The target is the gliding motility lipoprotein GldH from Flavobacteriales.

Target sequence: MFRLKKSYFLLITLLLFSCGKPPVVQTLISNVDEVWWQDSALSVDVSILDTSNVYRVSFQLRHTSEYPYSNLFLFRYVLSETQTEYQDTVEITLSNGGSWIGKGIGALKTINLPYHQNGVKFPRPGNYRFVFYHGMRDEPLKGIKDLALVIDSENLIN

Starting binder sequence: MPEPRTFADLVRYYAETEGLSTEEAARRLREEYYERFQRIRRSLERNGASPAELERFDRFVERQFR

Here is the predicted structure of the unmutated complex.
Amino acid sequence: MFRLKKSYFLLITLLLFSCGKPPVVQTLISNVDEVWWQDSALSVDVSILDTSNVYRVSFQLRHTSEYPYSNLFLFRYVLSETQTEYQDTVEITLSNGGSWIGKGIGALKTINLPYHQNGVKFPRPGNYRFVFYHGMRDEPLKGIKDLALVIDSENLIN
Amino acid sequence: MPEPRTFADLVRYYAETEGLSTEEAARRLREEYYERFQRIRRSLERNGASPAELERFDRFVERQFR
Repeated sequence: MFRLKKSYFLLITLLLFSCGKPPVVQTLISNVDEVWWQDSALSVDVSILDTSNVYRVSFQLRHTSEYPYSNLFLFRYVLSETQTEYQDTVEITLSNGGSWIGKGIGALKTINLPYHQNGVKFPRPGNYRFVFYHGMRDEPLKGIKDLALVIDSENLIN
Repeated sequence: MPEPRTFADLVRYYAETEGLSTEEAARRLREEYYERFQRIRRSLERNGASPAELERFDRFVERQFR
């Protein structure tokens, strides 16, 4: 197959160009002036069409260097059109021994975290809403800049 | 890595950080977080949450206090 060698070369080039493929979803939601009220959701709507894929769900948190705690409690939800699909309370560790775990030069620190430990399938096609509330006692909580939800597809073989 | 937490875990955390007995922290947090979840519920309702969504939220709230 003479063209197969050239197509393979083009495929390798295209694959290399696409190695950092954009995620299926990447959506940033910001707190105004880094102020997060207890009853204010940070939420992202996601449309899922292919329920046979395994997805990797993660989130990115950005906080100021003035954030006053070493931790953050989050109340988390995943809602579909018909039901609550997932809910939990988690603790995020933001500093370790007086040093921020998040990365960044300057005032903002970025930490990337899995939403679930493993990949997941969505049970039905449709809209899914990922919802975050802070679980700290502060009203408002200061120093959380924003949250980005990231959803990538996974190869079902791997 | 996000670490799962129960209401008892939050009580222990705030008892330690605020210098309260576990019993006093539990009482204060139960009242505070219940009222907080009720404010969230009213906000969801104002923004068009269905009766089914509100019932699921209520069950979530109940599980938080176990």

All structures and binding effects here are model predictions, and experiments might show something different.

What happens when the binder's first helix takes the mutation Y13R? Predicted binding is greatly reduced. Y13 rests against the target's N71 and F73 and hydrogen-bonds to N71. Arginine trades these contacts for a salt bridge with target E91, while the neighbouring binder Y14 also loses F73. The new charge pair apparently cannot replace the aromatic packing.

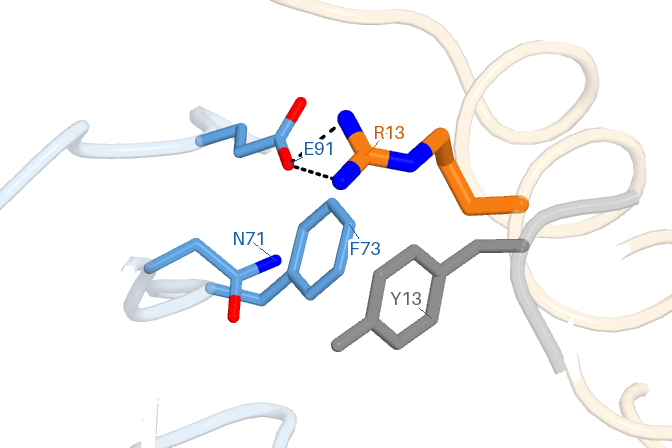
Y13R near target N71, F73 and E91, with the old side chain gray, the new one orange and target residues blue. The close-ups each come from a single predicted structure, whose polar contacts are dashed; the text follows the consensus of the predictions, so the two can differ.

How does E3P, in the binder's opening loop, fare? It underperforms badly in silico. E3 forms a backbone-to-backbone hydrogen bond with target E91, and the variant cannot be placed reliably. Proline has no amide hydrogen and restricts the chain's shape, either of which could disrupt pairing with the target strand.

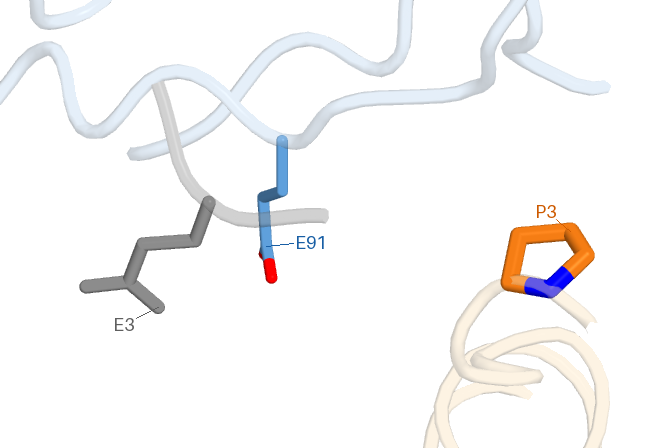
E3P near target E91, with the variant laid onto the earlier pose.

What does R36I do in the second helix? The variant is expected to be a weaker binder. R36 lies against target Q38 and H134 and hydrogen-bonds to the backbone of H134 and M136. Isoleucine keeps only the Q38 contact, probably because it has neither arginine's reach nor its hydrogen-bond donors.

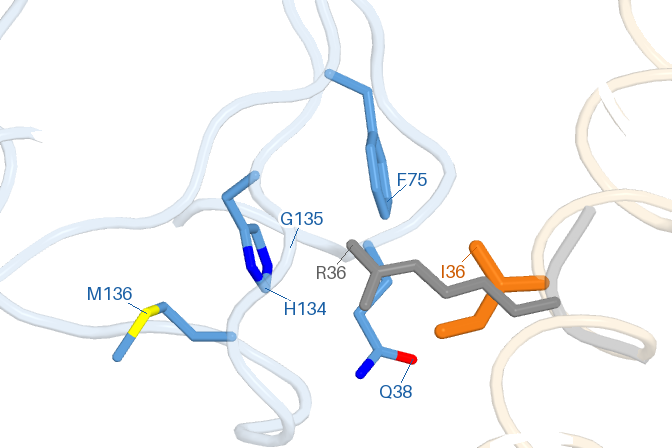
R36I with target Q38, F75, H134, G135 and M136.

And I40Y, one turn further along? This mutation is predicted to diminish binding sharply. Tyrosine touches target D39 and Y133 just as isoleucine does, but nearby, binder R36 loses its packing with H134 and F37 loses F75. The larger ring may be pushing the helix out of its close fit.

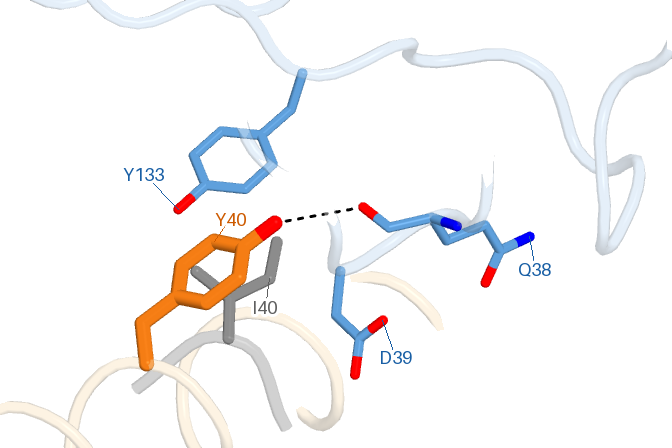
I40Y beside target Q38, D39 and Y133.

What comes of F37T in the same helix? Predicted binding falls steeply. F37 packs against target F75, whereas the threonine variant has no dependable binding arrangement. A small polar side chain probably leaves this hydrophobic patch poorly covered.

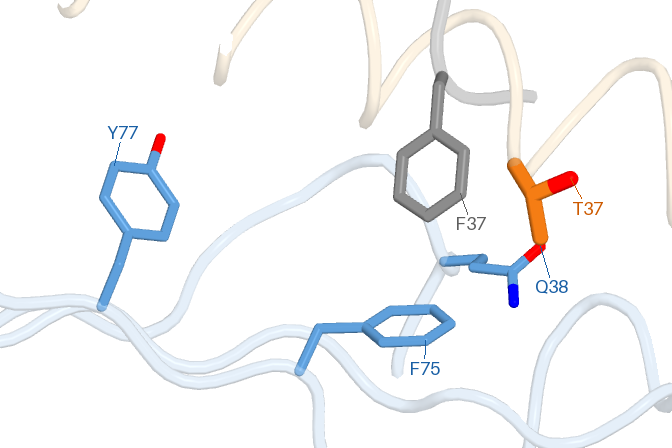
F37T near target Q38, F75 and Y77.

How about N47D, further along that helix? It outperforms the starting binder in silico and becomes the working design. Neither side chain touches the target consistently, so direct contacts do not explain the gain. Elsewhere, binder R36 gains contacts with target Q38 and F75, and binder R39 forms a salt bridge with E139, though Y14 and Y33 lose hydrogen bonds to the target backbone.

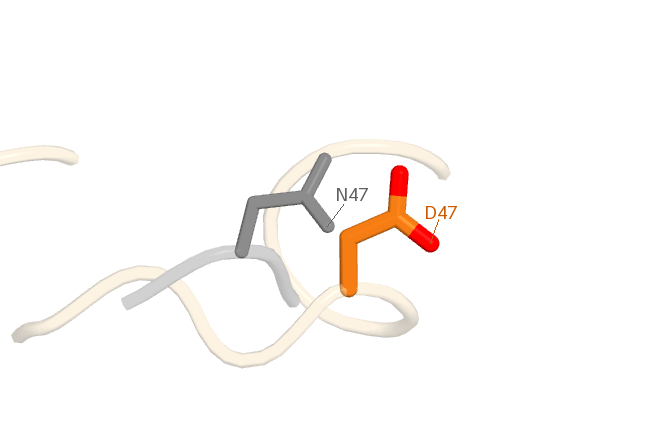
N47D, with no target residue close enough to be drawn.

With D47 in place, what does I40E do? The variant is expected to be a much weaker binder. Isoleucine's contacts with target D39 and Y133 give way to an uncertain pose, and a negative charge beside D39 may be to blame. Taken with the tyrosine trial, this suggests that the site suits a compact nonpolar side chain.

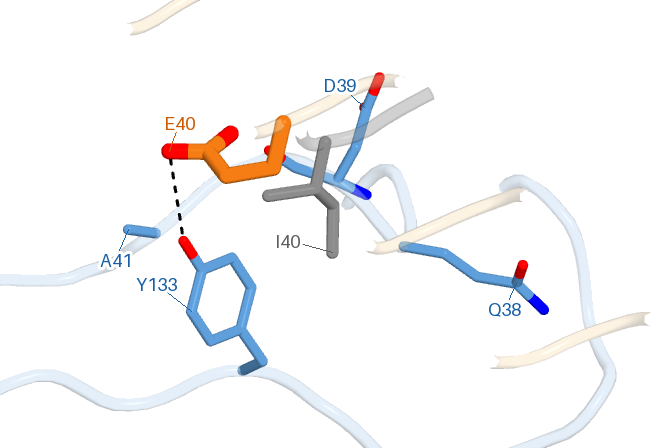
I40E near target Q38, D39, A41 and Y133.

What follows from L29W, earlier in the second helix? Predicted binding is much reduced. Leucine only grazes target R137, while tryptophan lies against it. However, binder R36 loses target F75, R39 loses E139 and R56 loses L79. The bulky ring seems to gain local contact at the expense of the wider fit.

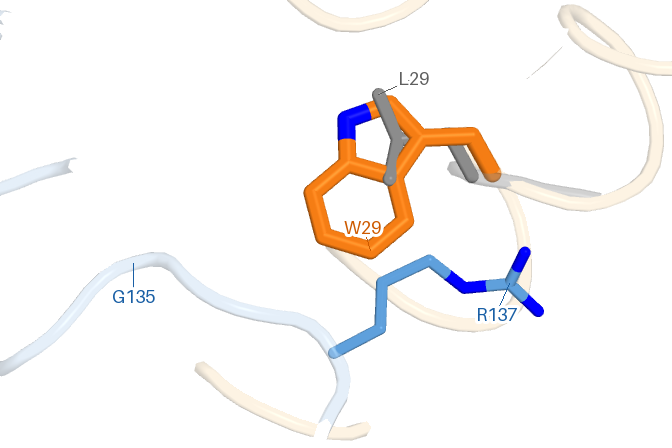
L29W beside target G135 and R137.

How does the third helix respond to Q64N? The mutation is predicted to diminish binding greatly. Q64 touches target F75 and hydrogen-bonds to T89, but asparagine merely brushes Q87. The amide group is the same, so the shorter reach is the likely cause.

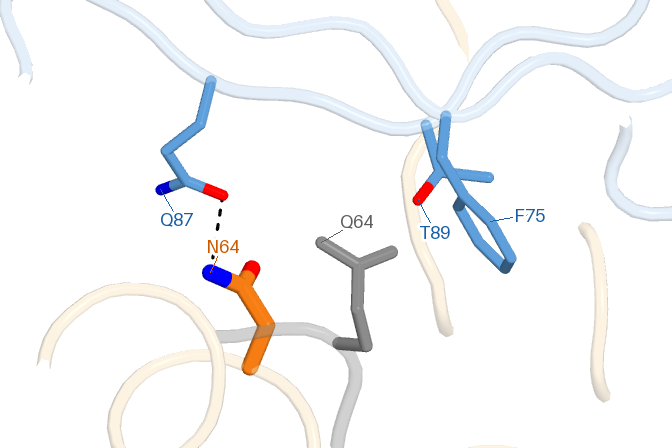
Q64N with target F75, Q87 and T89.

What about Y14Q, back in the first helix? It underperforms the working design by a wide margin in silico. Y14 packs against both F73 and R137 of the target, while glutamine keeps only a faint contact with R137. A flat ring is probably better at covering an aromatic neighbour and an arginine together.

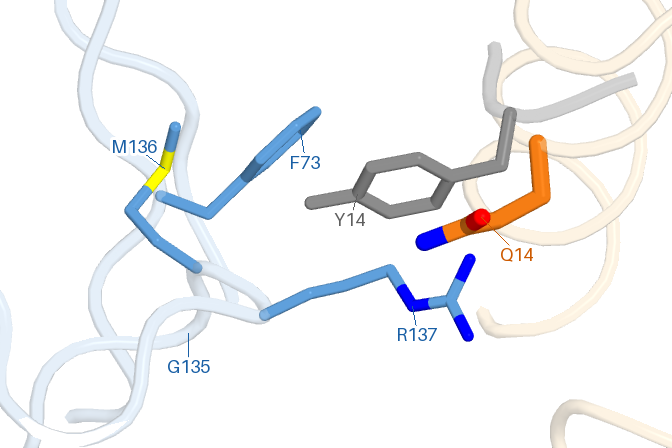
Y14Q near target F73, G135, M136 and R137.

Where does R5Q, in the opening loop, lead? A far weaker binder is expected. Glutamine preserves the backbone hydrogen bond with target T89 but loses arginine's packing and salt bridge with E91. Binder E3 also loses its backbone bond to E91, and P2 slips off target F59 and I92, suggesting that R5 helps anchor the whole loop.

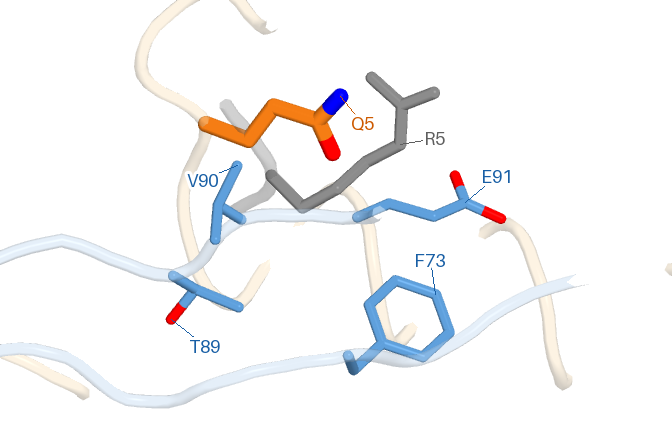
R5Q with target F73, T89, V90 and E91.

What is the effect of E53N in the third helix? Predicted binding is improved, and this variant, which retains D47, becomes the working design. E53 scarcely reaches target R129. N53 packs against L79 and hydrogen-bonds to the backbone of S80 and Q83, while its own backbone bonds to T84. A short, neutral amide that both donates and accepts hydrogen bonds seems well matched to this target loop. Binder Y14 and Y33 also recover their bonds to the target backbone.

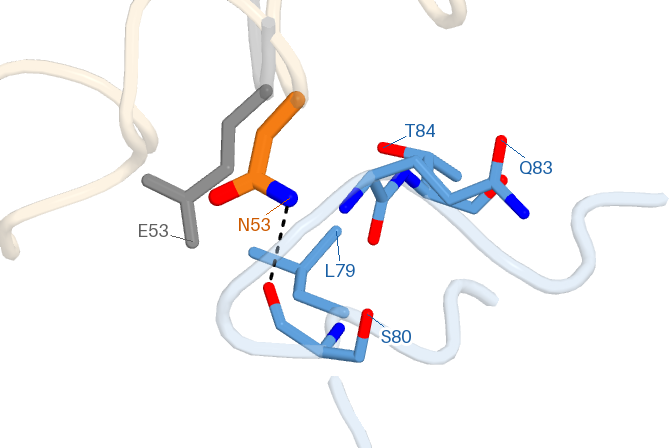
E53N with target L79, S80, Q83 and T84, the old binder laid onto the new pose.

And R56A, a turn away? Predicted binding is essentially unchanged, so the working design keeps R56. Arginine hydrogen-bonds to target Q83 and rests on T84, whereas alanine only skims T84 and Q87. Those contacts may contribute little, or new hydrogen bonds from binder S50 to the backbone of E81 and from N53 to T84 may compensate.

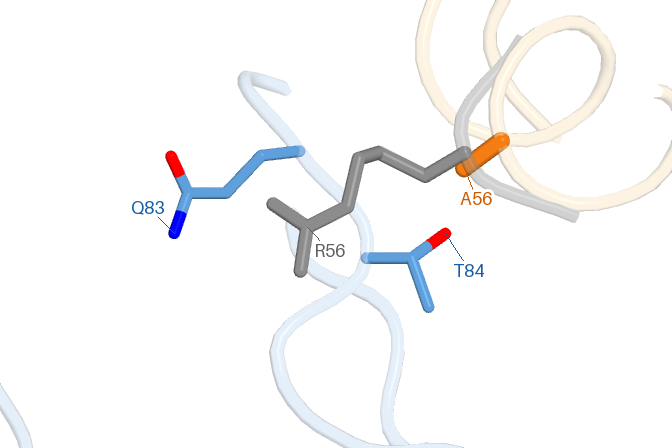
R56A beside target Q83 and T84.

What does P4R do to the opening loop? It performs about as well as the working design in silico and is not carried forward. Proline lightly touches target T89 and V90, and arginine adds only glancing contacts with Y86 and D88. No salt bridge forms with D88, which may be why the charge makes little difference.

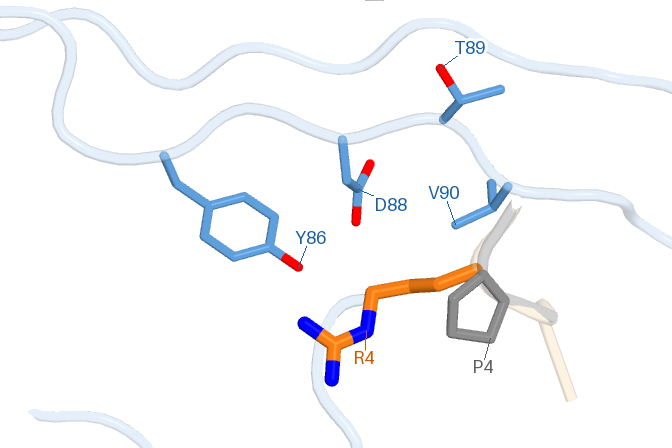
P4R near target Y86, D88, T89 and V90.

How does L44F play out in the second helix? Binding is expected to stay about the same, and L44 remains. Phenylalanine keeps leucine's contacts with target V131 and Y133 and extends to Y77 and L79. Meanwhile, binder I40 loses target F75 and S43 loses its hydrogen bond to the backbone of D39, so gains and losses may cancel.

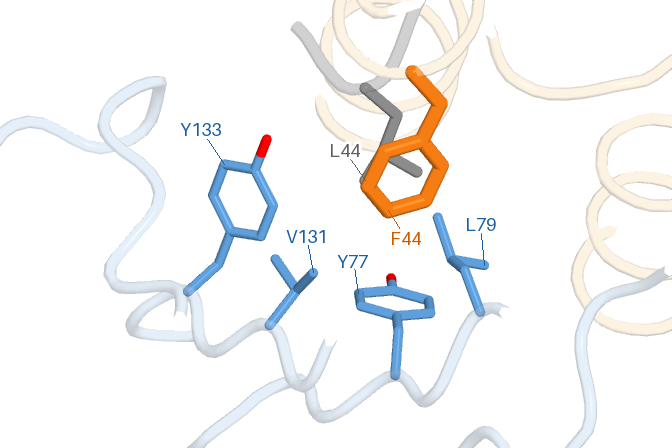
L44F with target Y77, L79, V131 and Y133.

What results from Y33M in that helix? The mutation is predicted to diminish binding severely. Y33 packs against target F75 and R137 and hydrogen-bonds to the backbone of G135. Methionine keeps only F75, which suggests that hydrophobicity alone cannot stand in for tyrosine's ring and hydroxyl.

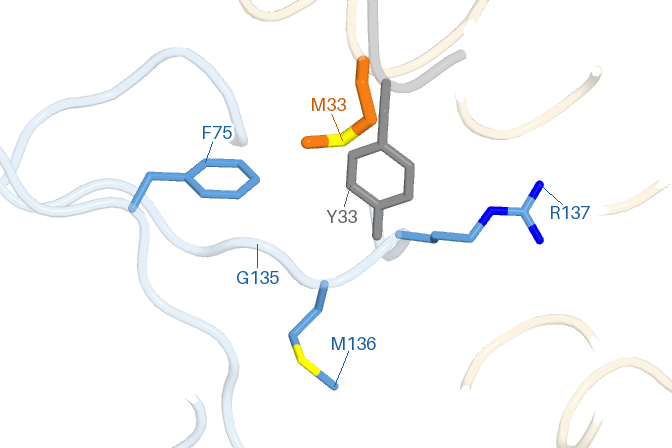
Y33M near target F75, G135, M136 and R137.

The best design overall carries N47D and E53N. It is expected to be a much stronger binder than the starting design, and its predicted interface is confident.

Final binder sequence: MPEPRTFADLVRYYAETEGLSTEEAARRLREEYYERFQRIRRSLERDGASPANLERFDRFVERQFR

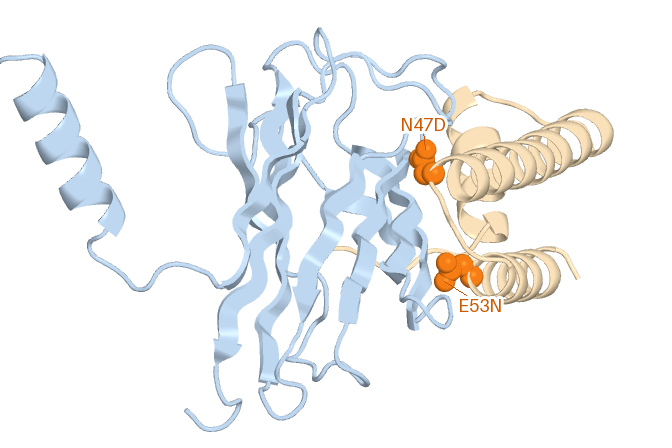
The final complex, with the target pale blue, the binder pale orange and the side chains that differ from the start as orange spheres.

The predictions favor a binder that covers the target's F73 and F75 with the aromatic rings of Y13, Y14, Y33 and F37, with the tyrosines adding hydrogen bonds. In the opening loop, they favor a backbone at position 3 that can pair with target E91, and an arginine at 5 to form a salt bridge with it. Position 36 suits a long hydrogen-bond donor reaching the target backbone at H134 and M136, and position 40 a compact hydrophobic side chain against Y133.

Asparagine is favored at binder position 53, facing the target's S80 to T84 loop, as is aspartate at 47, though for less clear reasons. Glutamine is preferred to asparagine at 64, even though it is not among the final design's steady contacts. Positions 4, 44 and 56 tolerate the substitutions tried. The changes to avoid, by these predictions, are removing the central aromatic rings, placing proline at 3, shortening the side chains at 5, 36 or 64, adding bulk at 29 or 40, and putting a negative charge at 40.